A minibinder against uridine phosphorylase

The target was uridine phosphorylase from Halobacteroidaceae, possibly a single domain of it, with the sequence: MPIHIEAKAEEVADIVLLPGNPQRAEYMAQKFLDDPQLYTDYREMYGYTGTFNGVEVSIQTTGMGVPSIGIMLEELKMLGAKTLIRVGTSGALTEDLDQADLIIGQSAATVGTTINQLDQDITLAPGADFELIKNLYDSAVNLDMPVHVGQIATSDYFYGKTDDYTEQLKRLADRGVLAVEMETAALYNIAAKYGLRAATVLTVSDHVFSQVRADKEKIQQGVDRMTEMVLDTVTKLYG

The starting binder, 74 residues long, had the sequence: SEFKRLYKKPKEMSPDAVFYFAYLAAVHSEDKEDLKRALELIEKLEKDPEYKATFEGYMGKGSFEDLKEAIRKR

Structure prediction before any mutation:
């Protein structure tokens, strides 16, 4: 029984976009969906359902961090969701990425212990659904949106608070990991647990190792392009 | 139950993992001993003021009370 998503199954689409931030969820729904209907506002974890090119799509706030997205995924599964696409922001680990650049998360490394504890007897390395990321890449190319595809990292830690954490991120960067965020490894692990389809697209919002001033308008333009790319893919696969 | 299978080594689990597994017990377990254990774990986590403040910042104020109430109704 859902505790956090106060909705009926018929109010939630099979295909759900997952922003972490509720203001972003509201913005995406109002700007991009036809006839968006708010189905939950409980604890400001806003959820909307509308259509895009005739395809029903939900946009559901997940909150931040592994337990928040984990709980929200459990409840979306109870409500009948089948395809889950995270639409988030991230800190770049490489100078090859600029603010507002787009990343398709092919797989997710982990920093911290929480992800490893989701199934203690085995170590899973689940990646994104191949059909989803193939079509996300094709949409990006067709829309003239430069995109990077590769491994990202999911961290238990909201802020880089210690020299040890910074060193962990440097070792990930040395191995080609593109960016750090807080949810994708949980998404991929839990989606695999339930046989759900999952992918992640991220807009670069900052650089971990440099002091580049945030350009909020540029980052917002990146979020808009990310959303357009994902909705183009949804139309092609489910339209 | 999945709670029993996964919650074997409580001293080695992060607070985030403990909260998630207590949630799983609240919504999936039919074993009242699992539910009692889950409630005890959440009450212990709530006593850590740094974790409580951080977690409620992510999930919203009252998130511990909601989970405890859900467990107690089972």
């Amino acid at each position: 029984m859902p505790i956090h998503i106060e909705a009926k199954a018929e109010e939630v689409a099979d295909i759900v976009l997952l922003p972490g931030n509720p203001q972003r969820a509201e913005y995406m729904a109002q700007k991009f969906l036809d006839d968006p209907q708010l189905y939950t506002d409980y604890r400001e974890m806003y959820g909307y359902t509308g259509t895009f090119n005739g395809v029903e799509v939900s946009i559901q706030t997940t909150g931040m961090g592994v337990p928040s997205i984990g709980i929200m995924l459990e409840e979306l599964k109870m409500l009948g969701a089948k395809t889950l696409i995270r639409v988030g922001t991230s800190g770049a680990l490489t100078e090859d990425l600029d603010q507002a650049d787009l990343i398709i998360g092919q797989s997710a490394a982990t920093v911290g212990t929480t992800i490893n504890q989701l199934d203690q007897d085995i170590t899973l390395a689940p990646g994104a659904d191949f059909e989803l990321i193939k079509n996300l890449y094709d949409s990006a190319v067709n829309l003239d949106m430069p995109v990077h595809v590769g491994q990202i990292a999911t961290s238990d830690y909201f802020y880089g608070k210690t020299d040890d954490y910074t060193e962990q991120l440097k070792r990930l960067a040395d191995r080609g990991v593109l960016a750090v965020e807080m949810e994708t490894a949980a998404l991929y692990n839990i989606a695999a647990k339930y046989g759900l389809r999952a992918a992640t697209v991220l807009t670069v919002s900052d650089h971990v190792f440099s002091q580049v001033r945030a350009d909020k308008e540029k980052i917002q333009q990146g979020v808009d392009r990310m959303t357009e790319m994902v909705l183009d893919t949804v139309t092609k696969l489910y339209g | 139950s999945e709670f029993k299978r996964l919650y074997k080594k409580p001293k080695e689990m992060s607070p985030d993992a403990v909260f998630y597994f207590a949630y799983l017990a609240a919504v999936h377990s039919e074993d009242k001993e699992d539910l009692k254990r889950a409630l005890e774990l959440i009450e212990k986590l709530e006593k850590d003021p740094e974790y409580k403040a951080t977690f409620e910042g992510y999930m919203g104020k009252g998130s511990f009370e909601d989970l405890k109430e859900a467990i107690r109704k089972r």

The site centred on a target helix bearing Pro67, Gly70, Ile71, Glu74 and Glu75, against which the binder laid its second helix. Target Thr114, Gln117, Leu118, Asp119 and Lys193 formed one flank, and target Ile3, His4, Tyr42 and Arg43 the other. All structures and binding effects described here were computed, and none was measured. Each mutant was made from the best design so far, called the parent sequence.

1. In the binder's fifth helix, Asp66 was changed to Leu and Ala70 to Arg. Asp66 had formed a hydrogen bond with target Tyr42 and a salt bridge with target Arg43, while Ala70 had rested on target Ile3. Benchmarked against the parent sequence, the mutant ranked about equally for predicted binding and was not kept. Leu66 lay against target His4 and Arg43, and Arg70 still met target Ile3. Binder Ser63 and the backbone of Gly60 gained hydrogen bonds to target Arg43, which may have offset the lost salt bridge.

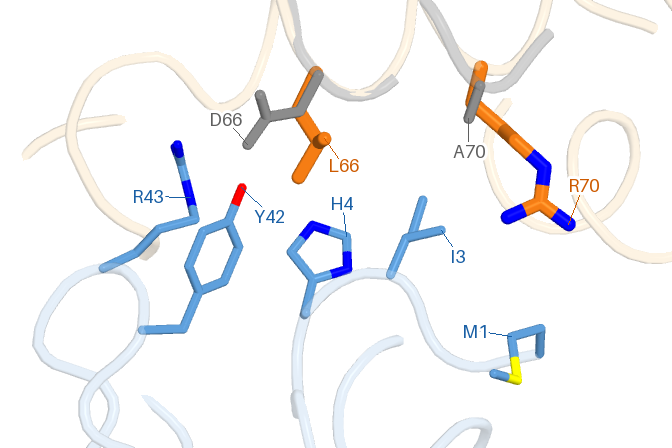
Asp66 to Leu and Ala70 to Arg near target Ile3, His4, Tyr42 and Arg43, with old side chains gray, new ones orange and target residues blue. Dashes in these pictures mark polar contacts in a single prediction; a bond that most other predictions lack is treated as absent in the text.

2. The binder mutations were Glu12 to Leu, His28 to Tyr and Lys61 to Asp. Loop residues Glu12 and Lys61 had made backbone hydrogen bonds to target Gln117 and Arg43, respectively, and His28 in the second helix had grazed target Glu74, Met78 and Tyr194. Carrying these mutations, the binder was predicted to attach less firmly. It could not be placed reliably on the target. Backbone bonds need no particular side chain, so the old contacts did not readily explain the loss.

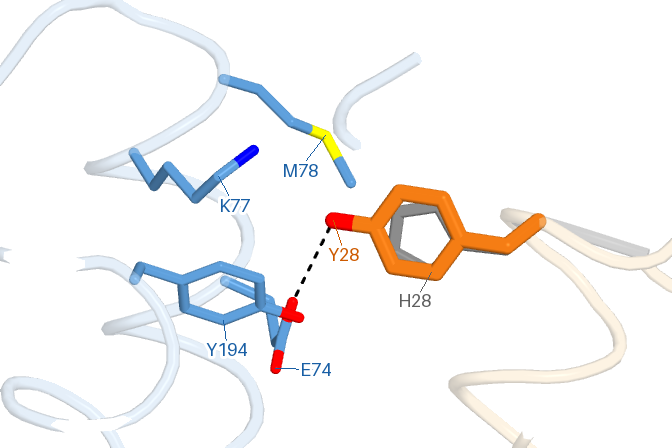
His28 to Tyr beside target Glu74, Lys77, Met78 and Tyr194.

3. Binder Leu6, in the first helix, became Thr, and Ala17, in the second, became Gly. Leu6 had lightly touched target Leu118, Asp119 and Gln120, and Ala17 had sat against target Gln117. With both swapped in, the design ended up a weaker predicted binder. Thr6 only brushed target Leu118, and Gly17 target Thr114. New contacts from binder Tyr7 to target Lys193 and from binder Pro15 to target Tyr159 apparently did not compensate. The smaller side chains may have cost both packing and helix stability.

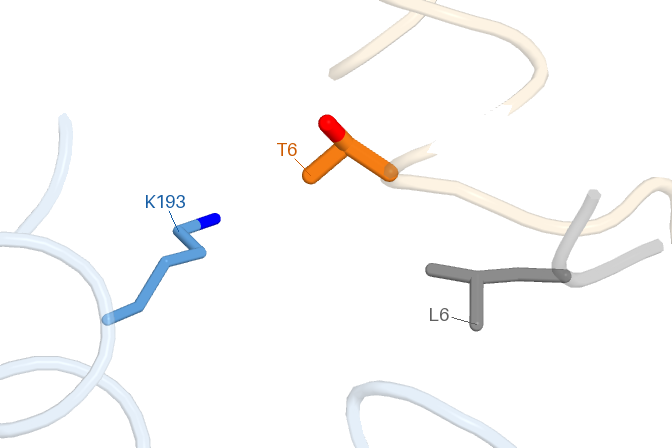
Leu6 to Thr with target Lys193, the old binder laid onto the new pose.

4. This mutant combined Glu2 to Lys, Ser14 to Lys and Asp16 to Glu. Glu2 had paired with target Lys193, and Ser14, in the loop before the second helix, had hydrogen-bonded to target Thr114 and Gln117. Asp16, within that helix, had lain against target Pro67 and Thr114. Introduced into the parent sequence, the mutations produced a loss in computed binding. No dependable pose emerged. Charge repulsion at position 2 and crowding by the longer side chains at 14 and 16 were both plausible causes.

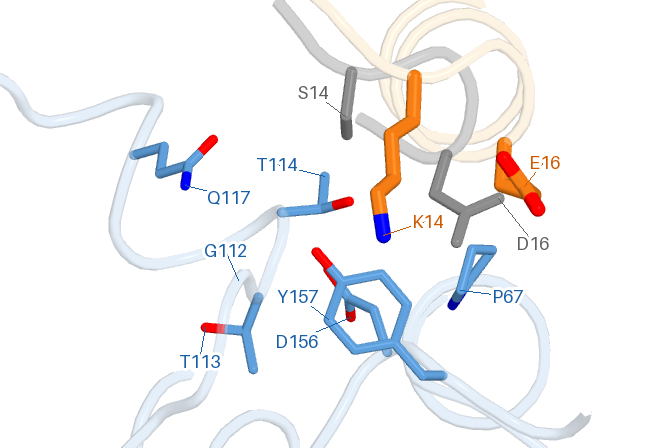
Ser14 to Lys and Asp16 to Glu near target Pro67, Thr114, Gln117 and Asp156.

5. Binder Glu2 was changed to Ala and Gly62 to Asp. Glu2 had supplied the salt bridge to target Lys193, and Gly62, in the fifth helix, a backbone hydrogen bond to target Arg43. Set against the parent sequence, the mutant ranked far lower for predicted binding, and its position on the target was uncertain. An acid near an arginine might look attractive, but a side chain in place of glycine could have obstructed the backbone's close approach. The missing salt bridge may also have counted.

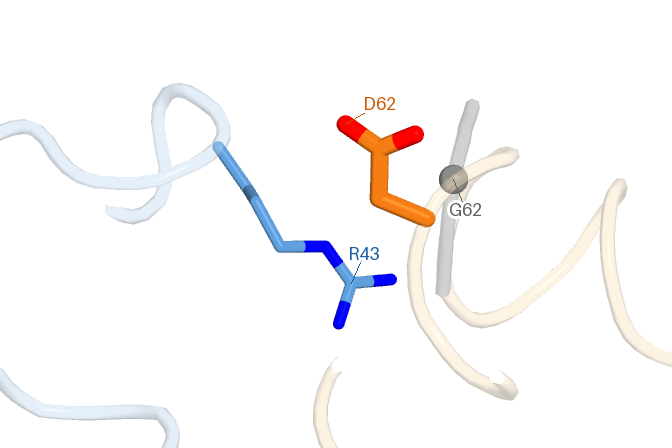
Gly62 to Asp beside target Arg43.

6. The binder received Glu12 to Lys, Leu24 to Ser and Phe55 to Arg. Glu12 had made a backbone hydrogen bond to target Gln117, Leu24 in the second helix had leaned on target Glu74, and Phe55 in the fourth had covered target Pro67. So altered, the binder was expected to hold less firmly. Its new contacts could not be assigned. Exchanging two hydrophobic side chains for polar ones probably reduced the nonpolar surface buried in the complex.

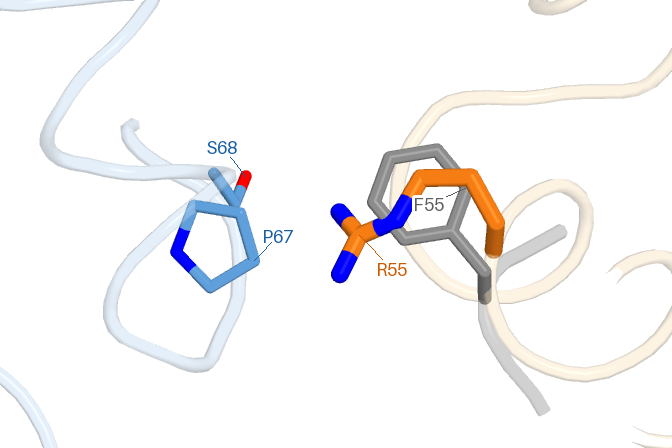
Phe55 to Arg beside target Pro67 and Ser68.

7. Binder Met13 became His and Asp16 became Asn. The loop methionine had rested on target Gln117, and the aspartate on target Pro67 and Thr114. The exchange left a weaker binder in the prediction, with no well-defined pose. Asparagine is close to aspartate in size but lacks the negative charge that often stabilizes the start of a helix, and histidine is less pliable than methionine. Either difference could have been responsible.

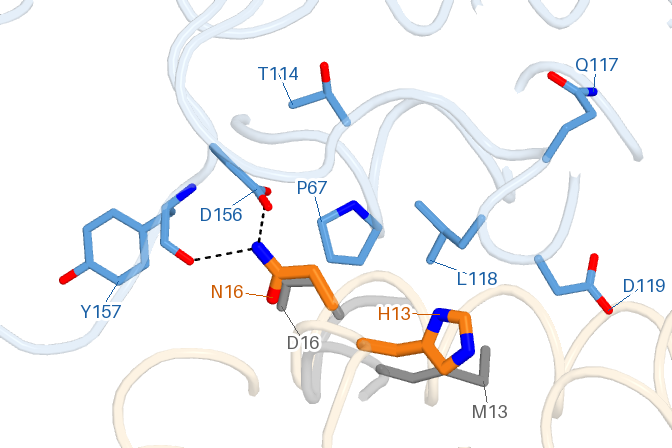
Asp16 to Asn and Met13 to His near target Pro67, Thr114, Gln117 and Asp156.

8. The mutations were Glu2 to Ala, Tyr20 to Arg and Asp66 to Met. Tyr20, in the binder's second helix, had nestled among target Gly70, Glu74, Leu118 and Ile190 and hydrogen-bonded to that glutamate. Glu2 had paired with target Lys193, and Asp66 had engaged target Tyr42 and Arg43. Together the mutations produced a large loss in modelled binding, and no trustworthy complex was obtained. Arginine probably suited the partly hydrophobic tyrosine pocket poorly, although two salt bridges were removed at the same time.

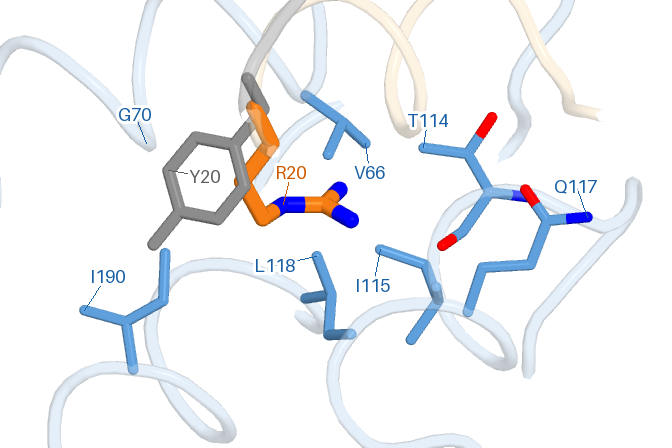
Tyr20 to Arg, laid onto the earlier pose, among target Gly70, Ile115, Leu118 and Ile190.

9. Binder Leu6 was changed to Glu and Tyr20 to His. Leu6 had skimmed target Leu118, Asp119 and Gln120, while Tyr20 had filled the pocket beside target Gly70 and Glu74. Compared with the parent sequence, the mutant ranked far lower for computed binding. Its placement was unresolved. The smaller, more polar histidine may have left the pocket underfilled, and Glu6 may have brought an unwelcome negative charge near target Asp119.

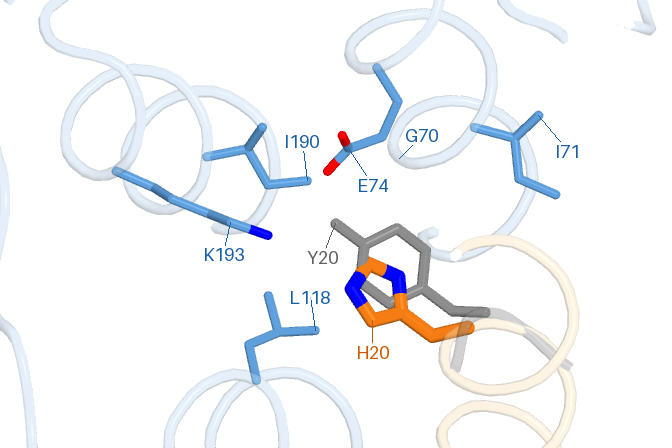
Tyr20 to His, laid onto the earlier pose, among target Gly70, Glu74, Leu118 and Ile190.

10. This mutant carried Ser14 to Thr, Asp16 to Leu and Val27 to Trp. Ser14 had bonded to target Thr114 and Gln117, Asp16 had touched target Pro67 and Thr114, and Val27, late in the second helix, had met target Ile3 and Met78. The binder was predicted to attach far less firmly, and no reliable pose was found. Tryptophan may have been too bulky for the valine's place, or leucine a poor substitute at the start of the helix.

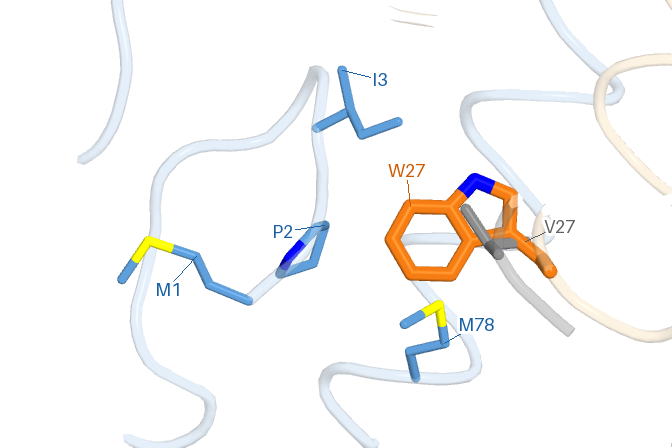
Val27 to Trp near target Met1, Pro2, Ile3 and Met78.

11. Binder Arg5 became Asn, Lys9 became Thr and His28 became Asn. Arg5, in the first helix, had formed a salt bridge with target Asp119. Lys9 had made only glancing contact with target Gln120, as had His28 with target Glu74, Met78 and Tyr194. With these swapped in, the design ended up a weaker predicted binder. Its contacts were uncertain, but removal of the salt bridge offered the simplest explanation.

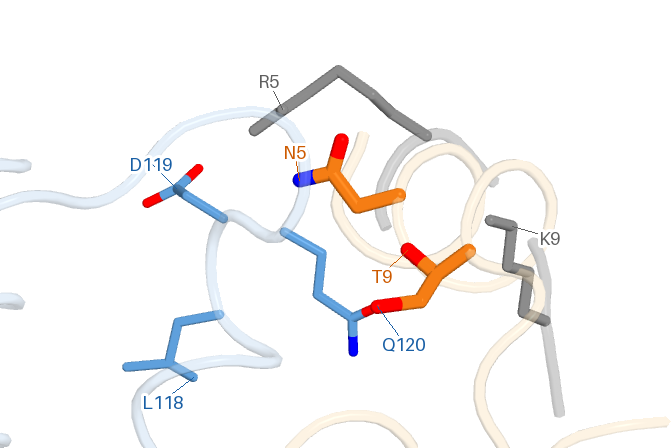
Arg5 to Asn and Lys9 to Thr near target Leu118, Asp119 and Gln120.

12. The binder mutations were Ala17 to Tyr and Met59 to Ser. Ala17 had adjoined target Gln117, and Met59, in the fourth helix, had lain on target His4 and Ser68. Introduced into the parent sequence, the pair produced essentially no net change in predicted binding and was not retained. The pose shifted, with Tyr17 reaching target Val66, Pro67 and Asp156 and hydrogen-bonding to target Thr113 and Asp156. Ser59 made a backbone bond to target Arg43. These gains were perhaps cancelled by the loss of the methionine's packing and of hydrogen bonds from binder Glu12 and Ser14.

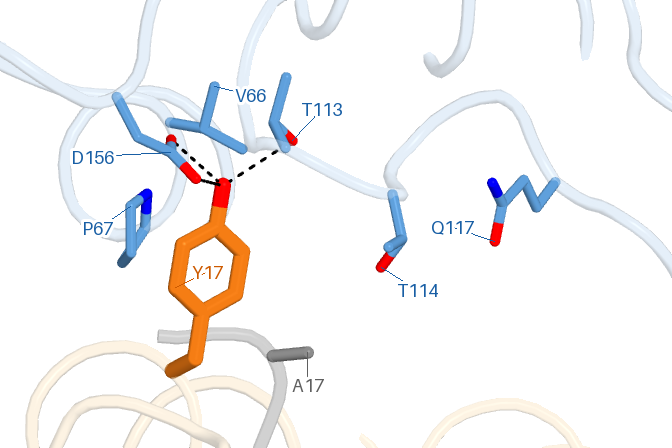
Ala17 to Tyr among target Val66, Pro67, Thr113, Gln117 and Asp156.

13. Binder Ser14 was changed to Thr and Phe19 to His. Ser14 had hydrogen-bonded to target Thr114 and Gln117, and Phe19, in the second helix, had rested on target Ile71. Benchmarked against the parent sequence, the mutant ranked higher for predicted binding and replaced it. Thr14 pressed against target Thr113, with a backbone bond to target Thr114 and a hydrogen bond to target Asp156, while His19 lay on target Pro67. Threonine may have helped by adding a methyl group while keeping the hydroxyl, though neither mutation was tested alone. Its presence here suggested that the other mutations had caused the loss in mutant 10.

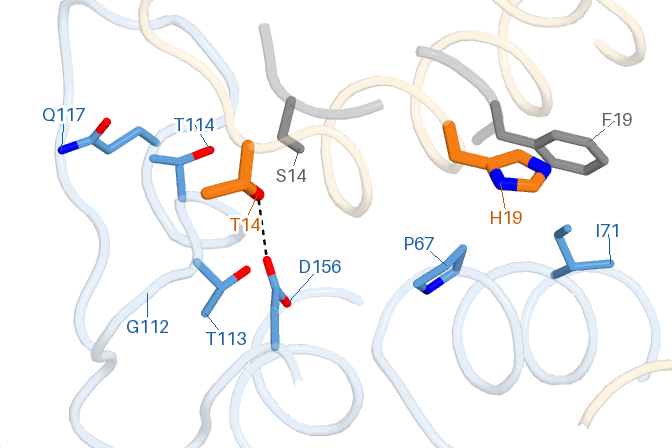
Ser14 to Thr and Phe19 to His near target Pro67, Ile71, Thr113, Thr114 and Asp156.

14. In the new parent sequence, Phe21 became Leu and Tyr51 became Glu. Phe21, in the second helix, had covered target Leu118, and Tyr51, in the fourth, had just reached target Pro67. Carrying both mutations, the binder was expected to attach far less firmly. It had no well-supported pose. The loss seemed large for such modest contacts, so the two rings may also have supported the binder's own fold.

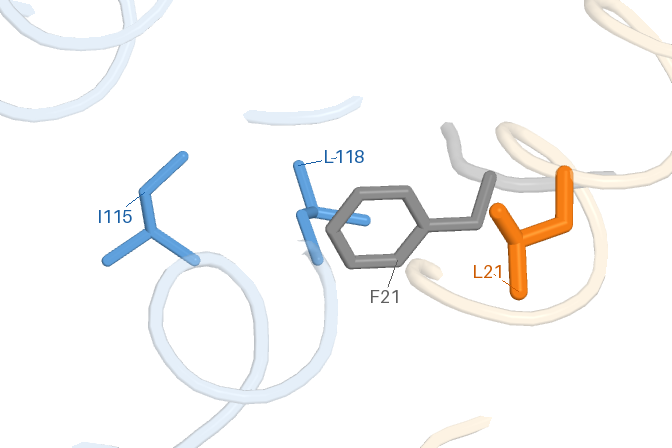
Phe21 to Leu beside target Ile115 and Leu118.

15. The binder received Tyr23 to Lys, Thr54 to Lys and Lys61 to Glu. Tyr23, in the second helix, had spanned target His4, Ile71 and Glu74 and hydrogen-bonded to target Glu75. Thr54 had grazed target Tyr157, and Lys61 had made a backbone bond to target Arg43. The design ended up a far weaker binder in the computation and could not be positioned with confidence. Despite the nearby acids, lysine probably could not replace the tyrosine's broad ring, though the other mutations may have contributed.

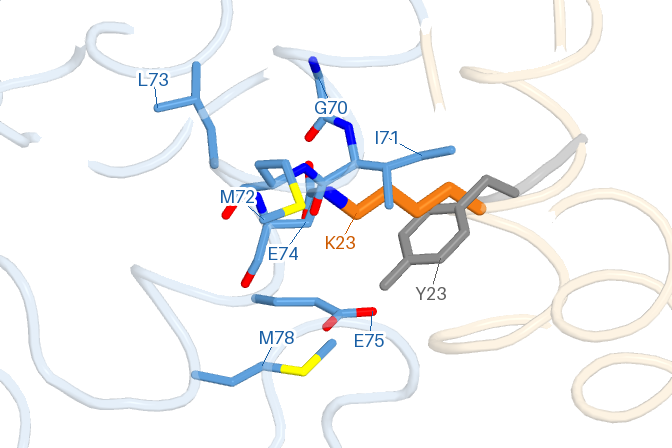
Tyr23 to Lys, laid onto the earlier pose, against target Ile71, Glu74, Glu75 and Met78.

16. Binder Thr14 was returned to Ser, and Asp66 was changed to Glu. Thr14 had engaged target Thr113, Thr114 and Asp156, and Asp66 had bonded to target Tyr42 and Arg43. The two mutations produced a large loss in predicted binding and left the pose undetermined. Since Asp66 had been replaced without net cost in mutant 1, the threonine's methyl group may have mattered in this parent sequence, but a poor fit of the longer glutamate could not be excluded.

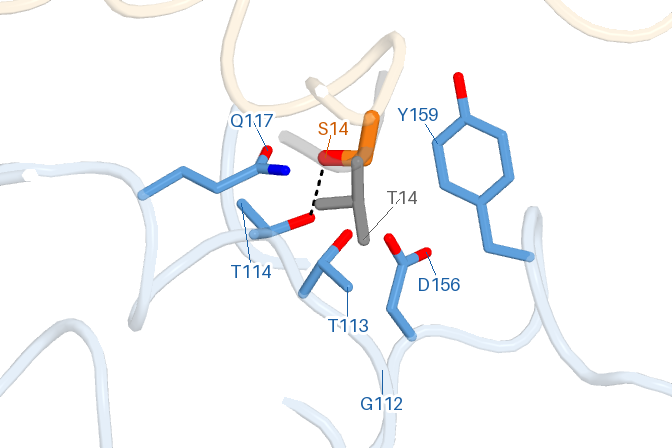
Thr14 to Ser near target Thr113, Thr114, Gln117 and Asp156.

17. The binder mutations were Arg5 to Lys and Tyr20 to Ile. Arg5 had paired with target Asp119, and Tyr20 had sat among target Gly70, Glu74, Ile115 and Ile190, hydrogen-bonded to the glutamate. Against the parent sequence, the mutant ranked far lower for modelled binding, without a dependable pose. Lysine preserved the charge, so suspicion fell mainly on isoleucine, which is hydrophobic but has neither the reach nor the hydroxyl of tyrosine.

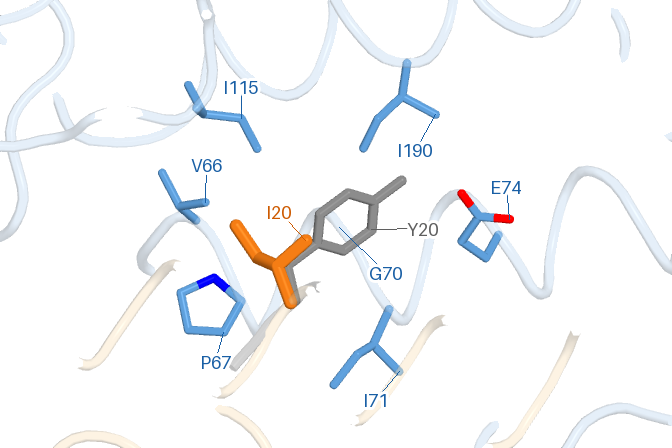
Tyr20 to Ile, laid onto the earlier pose, among target Gly70, Glu74, Ile115 and Ile190.

18. Binder Ala22 became Thr, Ala53 became Asp and Ser63 became Glu. The alanines, in the second and fourth helices, had made no lasting contact with the target, and Ser63, in the fifth, had only brushed target His4 and Arg43. Carrying these mutations, the binder was predicted to attach far more firmly and became the parent sequence. Glu63 hydrogen-bonded to target His4, while Thr22 and Asp53 still had no steady partner. Binder His19, Tyr23 and Tyr58 gained packing against target Ile71, Ile3 and Pro67, respectively, whereas binder Phe55 lost its packing on target Pro67 and Lys61 its bond to target Arg43. The longer reach of glutamate was the most direct explanation, but indirect effects of the other two mutations remained possible.

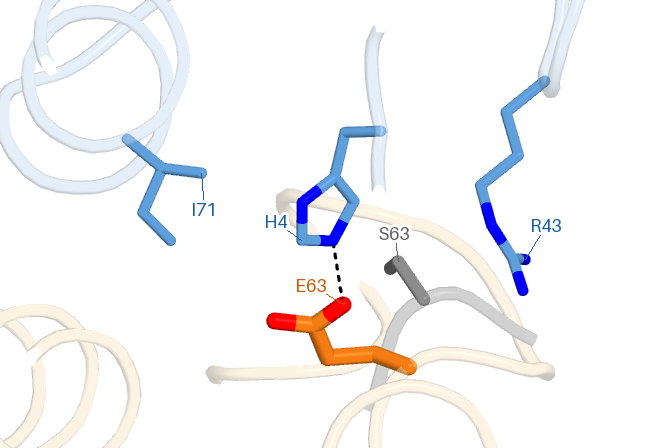
Ser63 to Glu near target His4, Arg43 and Ile71.

Mutant 18 was the best design overall and ranked far above the start for predicted binding. It carried Ser14 to Thr, Phe19 to His, Ala22 to Thr, Ala53 to Asp and Ser63 to Glu, giving the sequence: SEFKRLYKKPKEMTPDAVHYFTYLAAVHSEDKEDLKRALELIEKLEKDPEYKDTFEGYMGKGEFEDLKEAIRKR

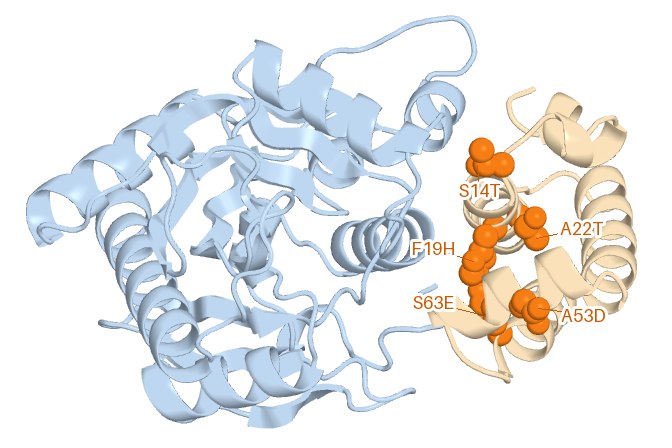
The whole final complex, with the target pale blue, the binder pale orange and the side chains that differ from the start as orange spheres.

The predictions favored an interface carried by the binder's second helix, with tyrosines at 20 and 23 laying their rings near target Gly70 and Ile71 and hydrogen-bonding to target Glu74 and Glu75. Every mutant that replaced either fared far worse, although each had other mutations too. Around them, the best design kept hydrophobic side chains at binder positions 21, 24, 27, 58 and 59, and His19 against target Pro67 and Ile71.

On one flank the predictions favored a small hydroxyl-bearing residue, Thr14, which in the final complex bonded to target Thr114 and Gln117. Binder Asp16 stayed despite lying near the like charge of target Asp156, and all mutants lacking it ranked lower. On the other flank they favored binder Gly62 beside target Arg43 and Glu63 within reach of target His4. With the caution that mutations were always tested in groups, the predictions argued against replacing the central tyrosines, putting bulky residues at binder positions 14, 27 or 62, and giving up hydrophobic packing merely to place a charge near an opposite one.